# Side-chain changes in a nanobody designed against an ASCH domain-containing protein

The starting design was a 118-residue nanobody (VHH) directed at an ASCH domain-containing protein from Chloroflexota. Residues are numbered sequentially along each chain, not by an antibody scheme.

Target sequence: MKALNVDQPWAELIIQGSKTIELRKTRSHHRGILAIRATKTVLVPLCLEFGLEPANLAKGAIIGTVELIDLIEMTPERFAALREQHLSQMFVPGKWKWGWVLANPKRLPTPNPCGALPGMFTLPDEIAGQIRIIR

Starting nanobody: QVQLVESGGGLVQAGGSLRLSCAASRSISSIFLMGWYRQAPGKQRELVADIIRSGSTNYADSVKGRFTIARDNAKNTAYLQMNSLKPEDTAVYYCNALFIGRNSYKLWGQGTQVTVSS

Here is the predicted structure of the unmutated complex.
């Protein structure tokens, strides 16, 4: 099972289903189930903007899963048209080349503490097995 | 169930034109992105063109200036006008549609054959 590292509050917004497009510099050939790992980074001003209490957000843990169904190559026009899905305010040329289209968010009953490799990585078999059982 | 139906494929001589159509089998919520991919024998499926609801288009470099994608949002239908066709354009053309929302999903058509003879 693949996992993706996402800073808070973006990770929470993904699992809530409010953020359905994750912006990335690079593309992936992966499709299907994707575990969302909330990093230890919490962007407090953004939490407040979205009405989220920073202290209540999980950190350093898998908080849920989504399905990666497609990628959209971003342009300034496409970035603007998808604002309600990616929830980012400013297009930064060269930074947000790809929109990762996420579907079917499912929250774990309890966050699963997990160390990480950078970016998208393969979960240890034990953690992946635990997620499959409770999903 | 919603299905995508392609039409307009066929046999044409090099330099000729074809117009592909792709329609959803019933009226549903607006589709965010519609497009065409193609797959030649022994090759991977590749993007040809796509268009989002607002009209923003994207084209593969190999078809720029020759192909034009358009959509009719009221009918959930996309059109691919293919001009100046080359033997290299010979492939099965697949329509797709991407629905974006809380329940995002992607649909594929069955494909339509385009054959360009020299």
């Amino acid at each position: 099972m693949k996992a993706l590292n996402v800073d808070q509050p973006w990770a929470e917004l993904i699992i809530q289903g409010s953020k359905t497009i994750e912006l990335r510099k690079t593309r992936s050939h992966h499709r299907g189930i994707l575990a969302i790992r909330a990093t230890k980074t919490v962007l407090v001003p953004l939490c407040l903007e979205f009405g989220l209490e920073p202290a209540n957000l999980a950190k350093g843990a898998i908080i849920g899963t989504v399905e990666l169904i497609d990628l959209i190559e971003m342009t300034p026009e496409r970035f603007a048209a998808l604002r309600e899905q990616h929830l980012s305010q400013m297009f930064v040329p060269g930074k947000w080349k790809w929109g990762w289209v996420l579907a079917n968010p499912k929250r774990l009953p309890t966050p699963n503490p997990c160390g990480a490799l950078p970016g998208m990585f393969t979960l240890p078999d034990e953690i992946a097995g635990q997620i499959r059982i409770i999903r | 169930q919603v299905q995508l139906v392609e039409s307009g494929g066929g046999l044409v001589q090099a330099g000729g034109s074809l117009r592909l159509s792709c329609a959803a089998s019933r009226s549903i919520s607006s589709i965010f992105l519609m497009g065409w991919y193609r797959q030649a024998p022994g090759k991977q499926r590749e993007l040809v063109a796509d268009i989002i609801r607002s009209g923003s288009t994207n084209y593969a470099d190999s078809v720029k200036g020759r192909f034009t994608i358009a959509r009719d949002n009221a009918k959930n239908t996309a059109y691919l006008q293919m001009n100046s066709l080359k033997p290299e354009d010979t492939a099965v053309y697949y329509c797709n549609a991407l629905f974006i929302g809380r329940n995002s999903y992607k649909l594929w058509g069955q494909g339509t054959q385009v054959t360009v003879s020299s």

The nanobody sat across helical and strand surfaces of the target. In CDR1, Phe32 rested against target Ile72 and Leu82. CDR2 surrounded target Arg78: Asp50 formed a salt bridge with it, Ile52 lay against it, and Ser56 hydrogen-bonded to it while touching target Glu77. In CDR3, Leu98 covered target Asp70, Ile72 and Val101, Ile100 met target Gln85, and Lys106 paired with target Asp70.

All structures and binding outcomes described here were computed, and none was measured.

## 1. Mutant Ser104Tyr

Ser104Tyr in CDR3 lowered predicted affinity relative to the starting design. The serine had only grazed target Ile69, Val101, Leu102 and Ala103, whereas the tyrosine lay against Ile69, Asp70 and Val101 and hydrogen-bonded to Asp70. However, the pose shifted: binder Phe32 left target Ile72, and binder Ile52 and the Ser56 backbone lost contacts with target Arg78. The bulky ring probably gained its contacts at the expense of others, and the starting design was kept.

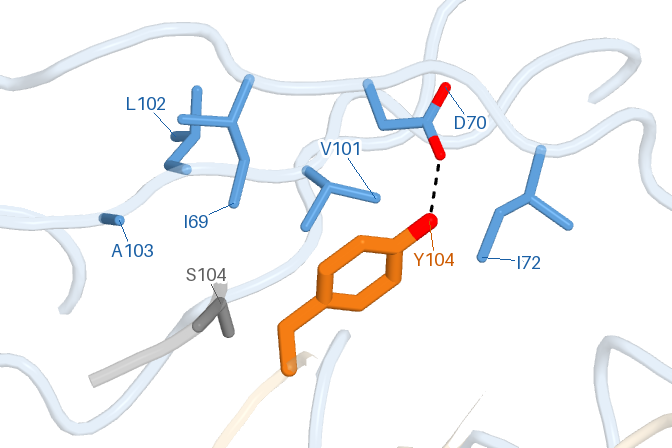
Ser104Tyr near target Ile69, Asp70 and Val101, with the old side chain gray, the new one orange and target residues blue. Only one of the repeated predictions is pictured each time, with dashes for its possible hydrogen bonds; a bond that most other predictions lack is treated as absent in the text.

## 2. Mutant Ser56Asp, Tyr105Glu

With Ser56Asp and Tyr105Glu, predicted affinity rose. Asp56 kept the backbone hydrogen bond to target Arg78, replaced serine's side-chain hydrogen bond with a salt bridge, and added a hydrogen bond to target Thr75. Binder Ser54 also gained a bond to target Glu77. These gains plausibly outweighed placing Asp56 near the like charge of Glu77. Position 105 only brushed target Ile69 before and after, although the changes were not tested separately. Both were carried forward.

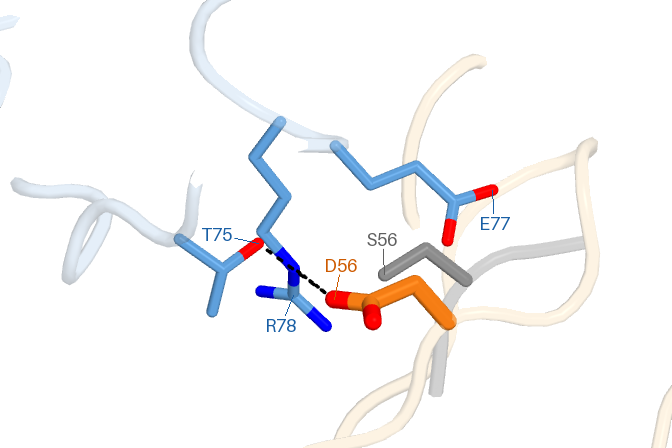
Ser56Asp with target Thr75, Glu77 and Arg78.

## 3. Mutant Ser30Asn, Asp56Ser

Combining Ser30Asn with Asp56Ser reduced predicted affinity relative to the best design so far, mutant 2. Position 30 in CDR1 made no lasting target contact in either form. Restoring Ser56 gave up the salt bridge to target Arg78 and the bond to Thr75, and binder Phe32 lost contact with target Ala81. The missing carboxylate was the likelier cause, and neither change was kept.

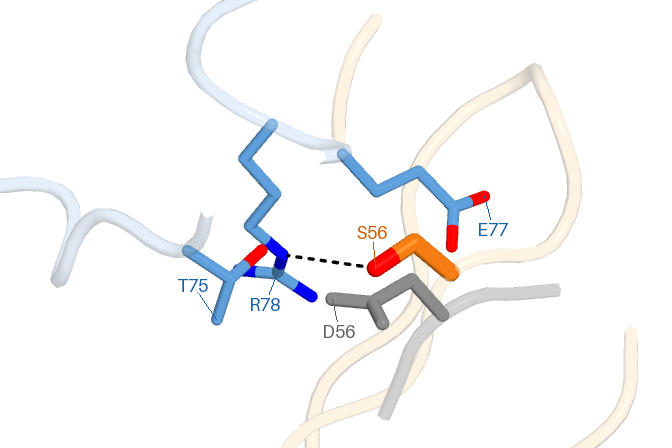
Asp56Ser with target Thr75, Glu77 and Arg78.

## 4. Mutant Ile52Leu, Asp56Thr

Predicted affinity fell sharply with Ile52Leu and Asp56Thr, and the mutant was discarded. It could not be placed reliably on the target, so its contacts were unknown. Both original residues had engaged target Arg78. Leucine branches differently from isoleucine, and threonine cannot form a salt bridge, so either change could have disturbed that site.

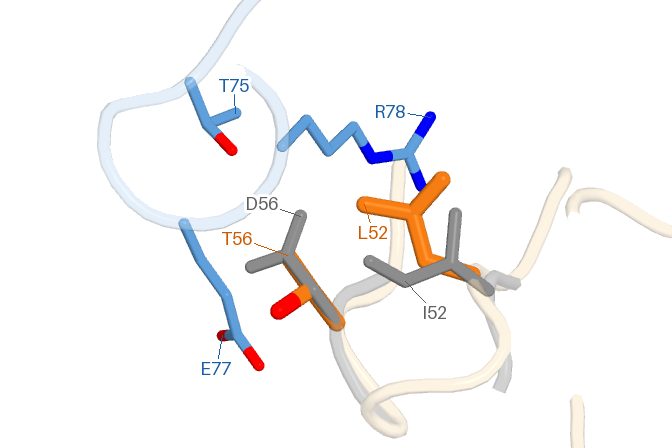
Ile52Leu and Asp56Thr laid onto the earlier design's pose, with target Thr75, Glu77 and Arg78.

## 5. Mutant Ile52Val, Asn58Ser

Ile52Val together with Asn58Ser caused a large fall in predicted affinity, again leaving no dependable pose. Ile52 had rested against target Arg78, while Asn58 had lightly touched Glu73 and Arg78. Shortening both may have left the arginine poorly supported. This mutant and the previous one suggested that isoleucine's shape mattered, but each carried a second change. Mutant 2 remained the best design so far.

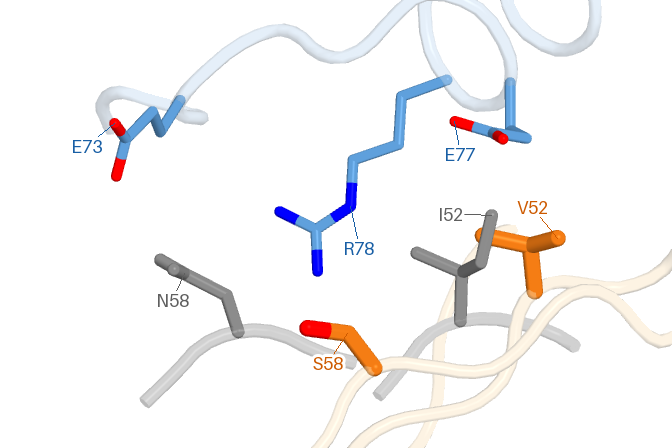
Ile52Val and Asn58Ser with target Glu73, Glu77 and Arg78.

## 6. Mutant Ser104Asn

The single change Ser104Asn raised predicted affinity. Where serine had made only glancing contacts, asparagine hydrogen-bonded to the side chain and backbone of target Thr20 and to the backbone of Leu102, and lay against Val101. Binder Leu98 lost its contact with target Asp70. The amide, which can both donate and accept hydrogen bonds, apparently reached these polar groups without the bulk of tyrosine. This became the best design so far.

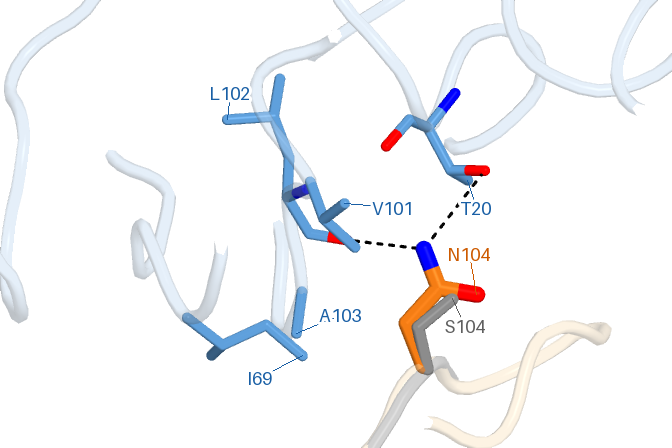
Ser104Asn with target Thr20, Ile69, Val101, Leu102 and Ala103.

## 7. Mutant Ile28Val

Ile28Val left predicted affinity essentially unchanged. Neither side chain at this CDR1 position held a contact with the target, so removing a methyl group presumably cost the interface little. The change was not retained.

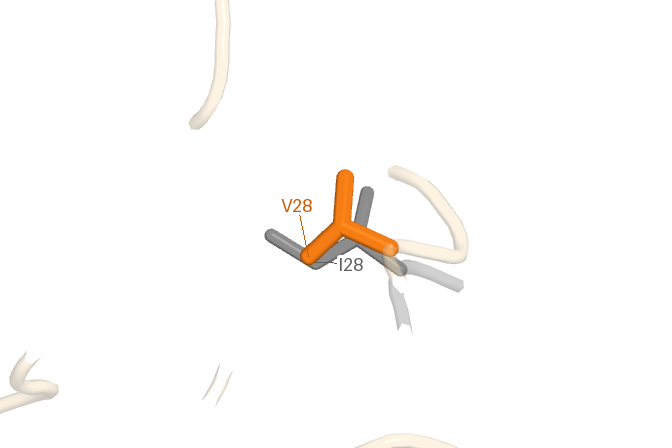
Ile28Val, with no target residue close enough to be drawn.

## 8. Mutant Ser30Asn

Predicted affinity held about level with Ser30Asn alone, and the change was not kept. As before, neither residue engaged the target steadily. This supported the inference that Asp56Ser had caused the fall in mutant 3.

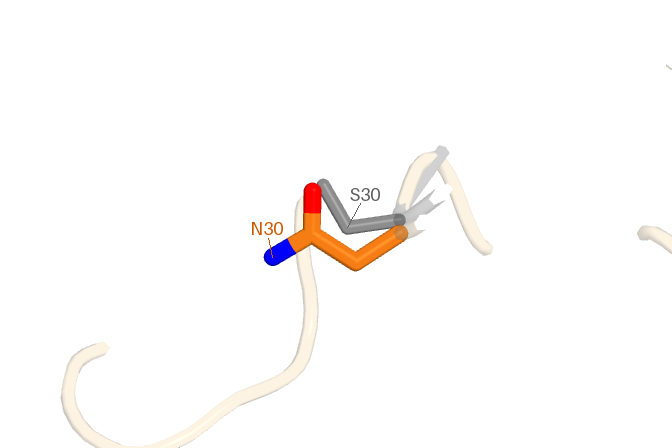
Ser30Asn, with no target residue near enough to be shown.

## 9. Mutant Asp50Ser, Glu105Gln

Asp50Ser and Glu105Gln together lowered predicted affinity relative to mutant 6. Ser50 replaced the salt bridge to target Arg78 with side-chain and backbone hydrogen bonds, while binder Asp56 lost its backbone bond to that arginine. Gln105, like the glutamate, only skimmed target Ile69. The rearranged bonding around Arg78 may have been less favorable, but an effect of position 105 could not be excluded. Both changes were dropped.

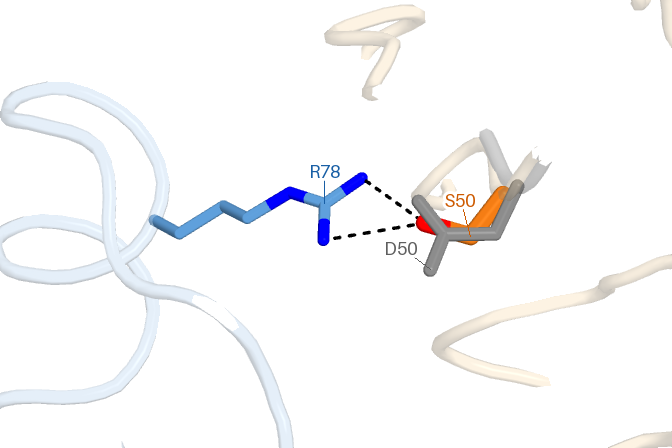
Asp50Ser with target Arg78.

## 10. Mutant Arg53Lys, Phe99Leu

Arg53Lys with Phe99Leu made no appreciable difference to predicted affinity. Although both positions adjoined interface residues, in CDR2 and CDR3 respectively, neither had a persistent target contact before or after. Mutant 6 remained the best design so far.

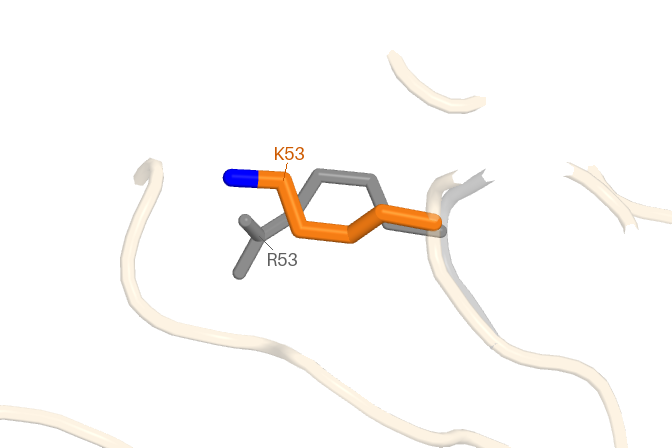
Arg53Lys, with no target residue within drawing range.

## 11. Mutant Asp50Asn, Ser54Glu

For Asp50Asn plus Ser54Glu, predicted affinity stayed about the same. Asn50 hydrogen-bonded to target Arg78 in place of the salt bridge. Glu54 gave up serine's bond to target Glu77 and only grazed Ala81. Unless the changes offset each other, neither lost interaction was essential, which suggested that charge loss at position 50 did not alone explain mutant 9. Asparagine may have been tolerated because it preserves aspartate's shape. Neither change was adopted.

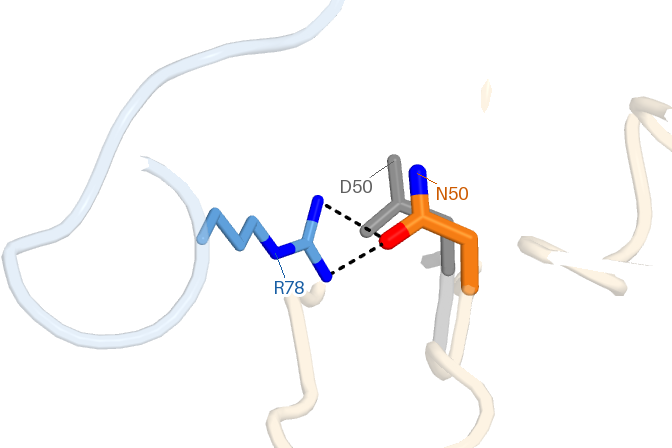
Asp50Asn with target Arg78.

## 12. Mutant Leu33Glu, Asp56Ser

Predicted affinity fell when Leu33Glu was paired with Asp56Ser. Leu33 in CDR1 had lightly touched target Ile72 and Arg78. The glutamate formed a salt bridge with Arg78 but sat near the like charge of target Asp70. Ser56 bonded to target Glu77 instead of Thr75 and Arg78, and binder Phe32 again lost target Ala81. The new salt bridge apparently did not make up for these costs, and the mutant was set aside.

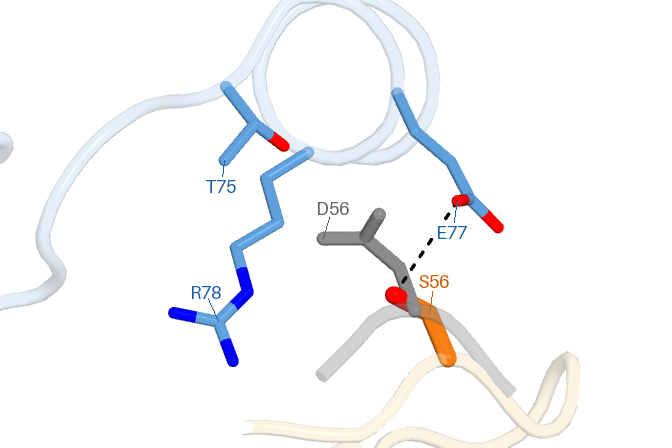
Asp56Ser beside target Thr75, Glu77 and Arg78.

## 13. Mutant Asn104Leu

Asn104Leu produced a steep fall in predicted affinity, and no reliable pose was found. Leucine is close to asparagine in size, but its side chain cannot hydrogen-bond to target Thr20 or the Leu102 backbone. Together with the serine and tyrosine results, this suggested that the site preferred a compact polar group with enough reach. Asn104 was kept.

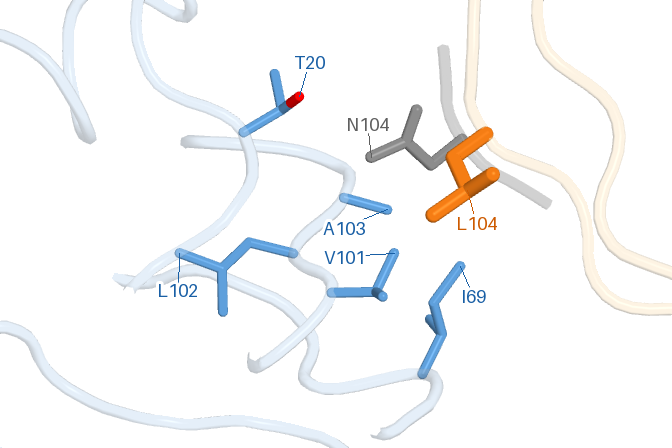
Asn104Leu laid onto the earlier design's pose, with target Thr20, Val101 and Leu102.

## 14. Mutant Ile51Leu, Leu98Trp

With Ile51Leu and Leu98Trp, predicted affinity dropped markedly and the binding pose became uncertain. Ile51 had only brushed target Arg78, whereas Leu98 had fitted against the hydrophobic Ile72 and Val101. The much larger indole may have crowded that patch, although Ile51Leu could also have altered CDR2. Neither change was carried forward.

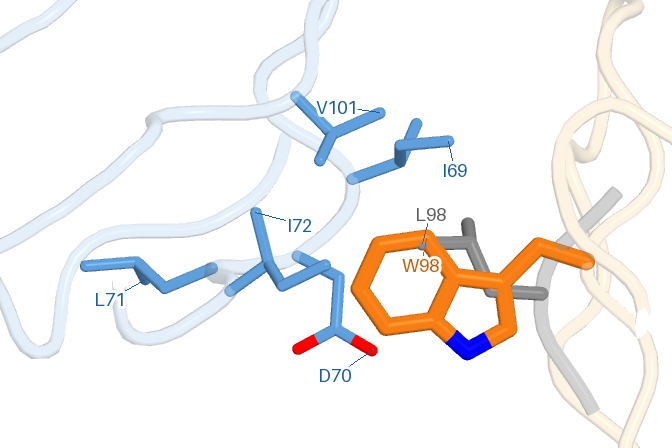
Leu98Trp with target Ile69, Asp70, Ile72 and Val101.

## 15. Mutant Ile31Leu, Asn58Leu

Ile31Leu and Asn58Leu raised predicted affinity above that of mutant 6. Position 31 had no stable target contact with either residue. Leu58 exchanged asparagine's hydrogen bond to target Glu73 for close contact with Glu73, Thr75 and Arg78. Covering the nonpolar parts of these side chains plausibly helped, although the changes were not separated. Both were retained.

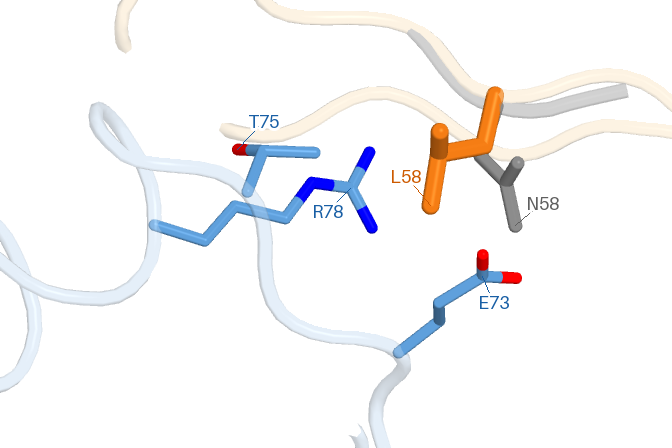
Asn58Leu with target Glu73, Thr75 and Arg78.

## Final design and the target's preferences

Mutant 15 was the best design overall, carrying Ile31Leu, Ser56Asp, Asn58Leu, Ser104Asn and Tyr105Glu. Its interface was modelled with confidence, and its predicted affinity was far above that of the starting design.

Final nanobody: QVQLVESGGGLVQAGGSLRLSCAASRSISSLFLMGWYRQAPGKQRELVADIIRSGDTLYADSVKGRFTIARDNAKNTAYLQMNSLKPEDTAVYYCNALFIGRNNEKLWGQGTQVTVSS

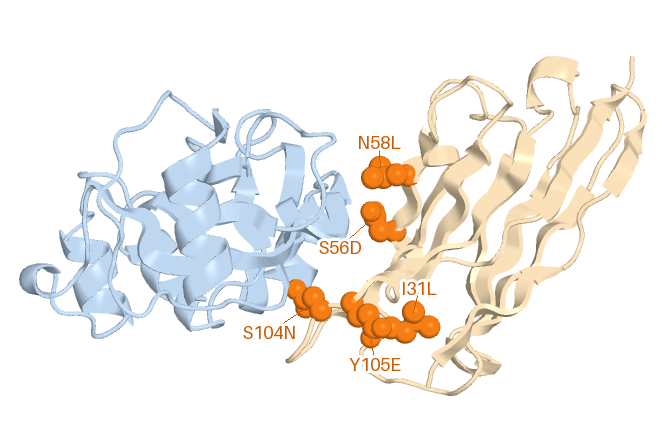
The final complex, with the target pale blue, the binder pale orange and side chains that differ from the start as orange spheres.

The predictions favored a binder that surrounded target Arg78 with both polar and aliphatic side chains. Aspartate suited binder position 56, aspartate or possibly asparagine suited position 50, and Ile52 and Leu58 supplied the nonpolar contact. At binder position 104, the clearest preference was for an amide able to reach target Thr20 and the Leu102 backbone.

Binder Leu98 covered target Ile72 and Val101. Binder Phe32 and Ile100 met the helical surface at target Ala81, Leu82 and Gln85, and binder Lys106 paired with target Asp70, although these three were never varied.

The predictions disfavored tyrosine or leucine at binder position 104. On the less direct evidence of paired changes, they also argued against removing Asp56, replacing Ile52, putting serine at position 50 or placing tryptophan at position 98. Conservative changes at the non-contacting positions 28, 30, 53 and 99 offered no predicted gain.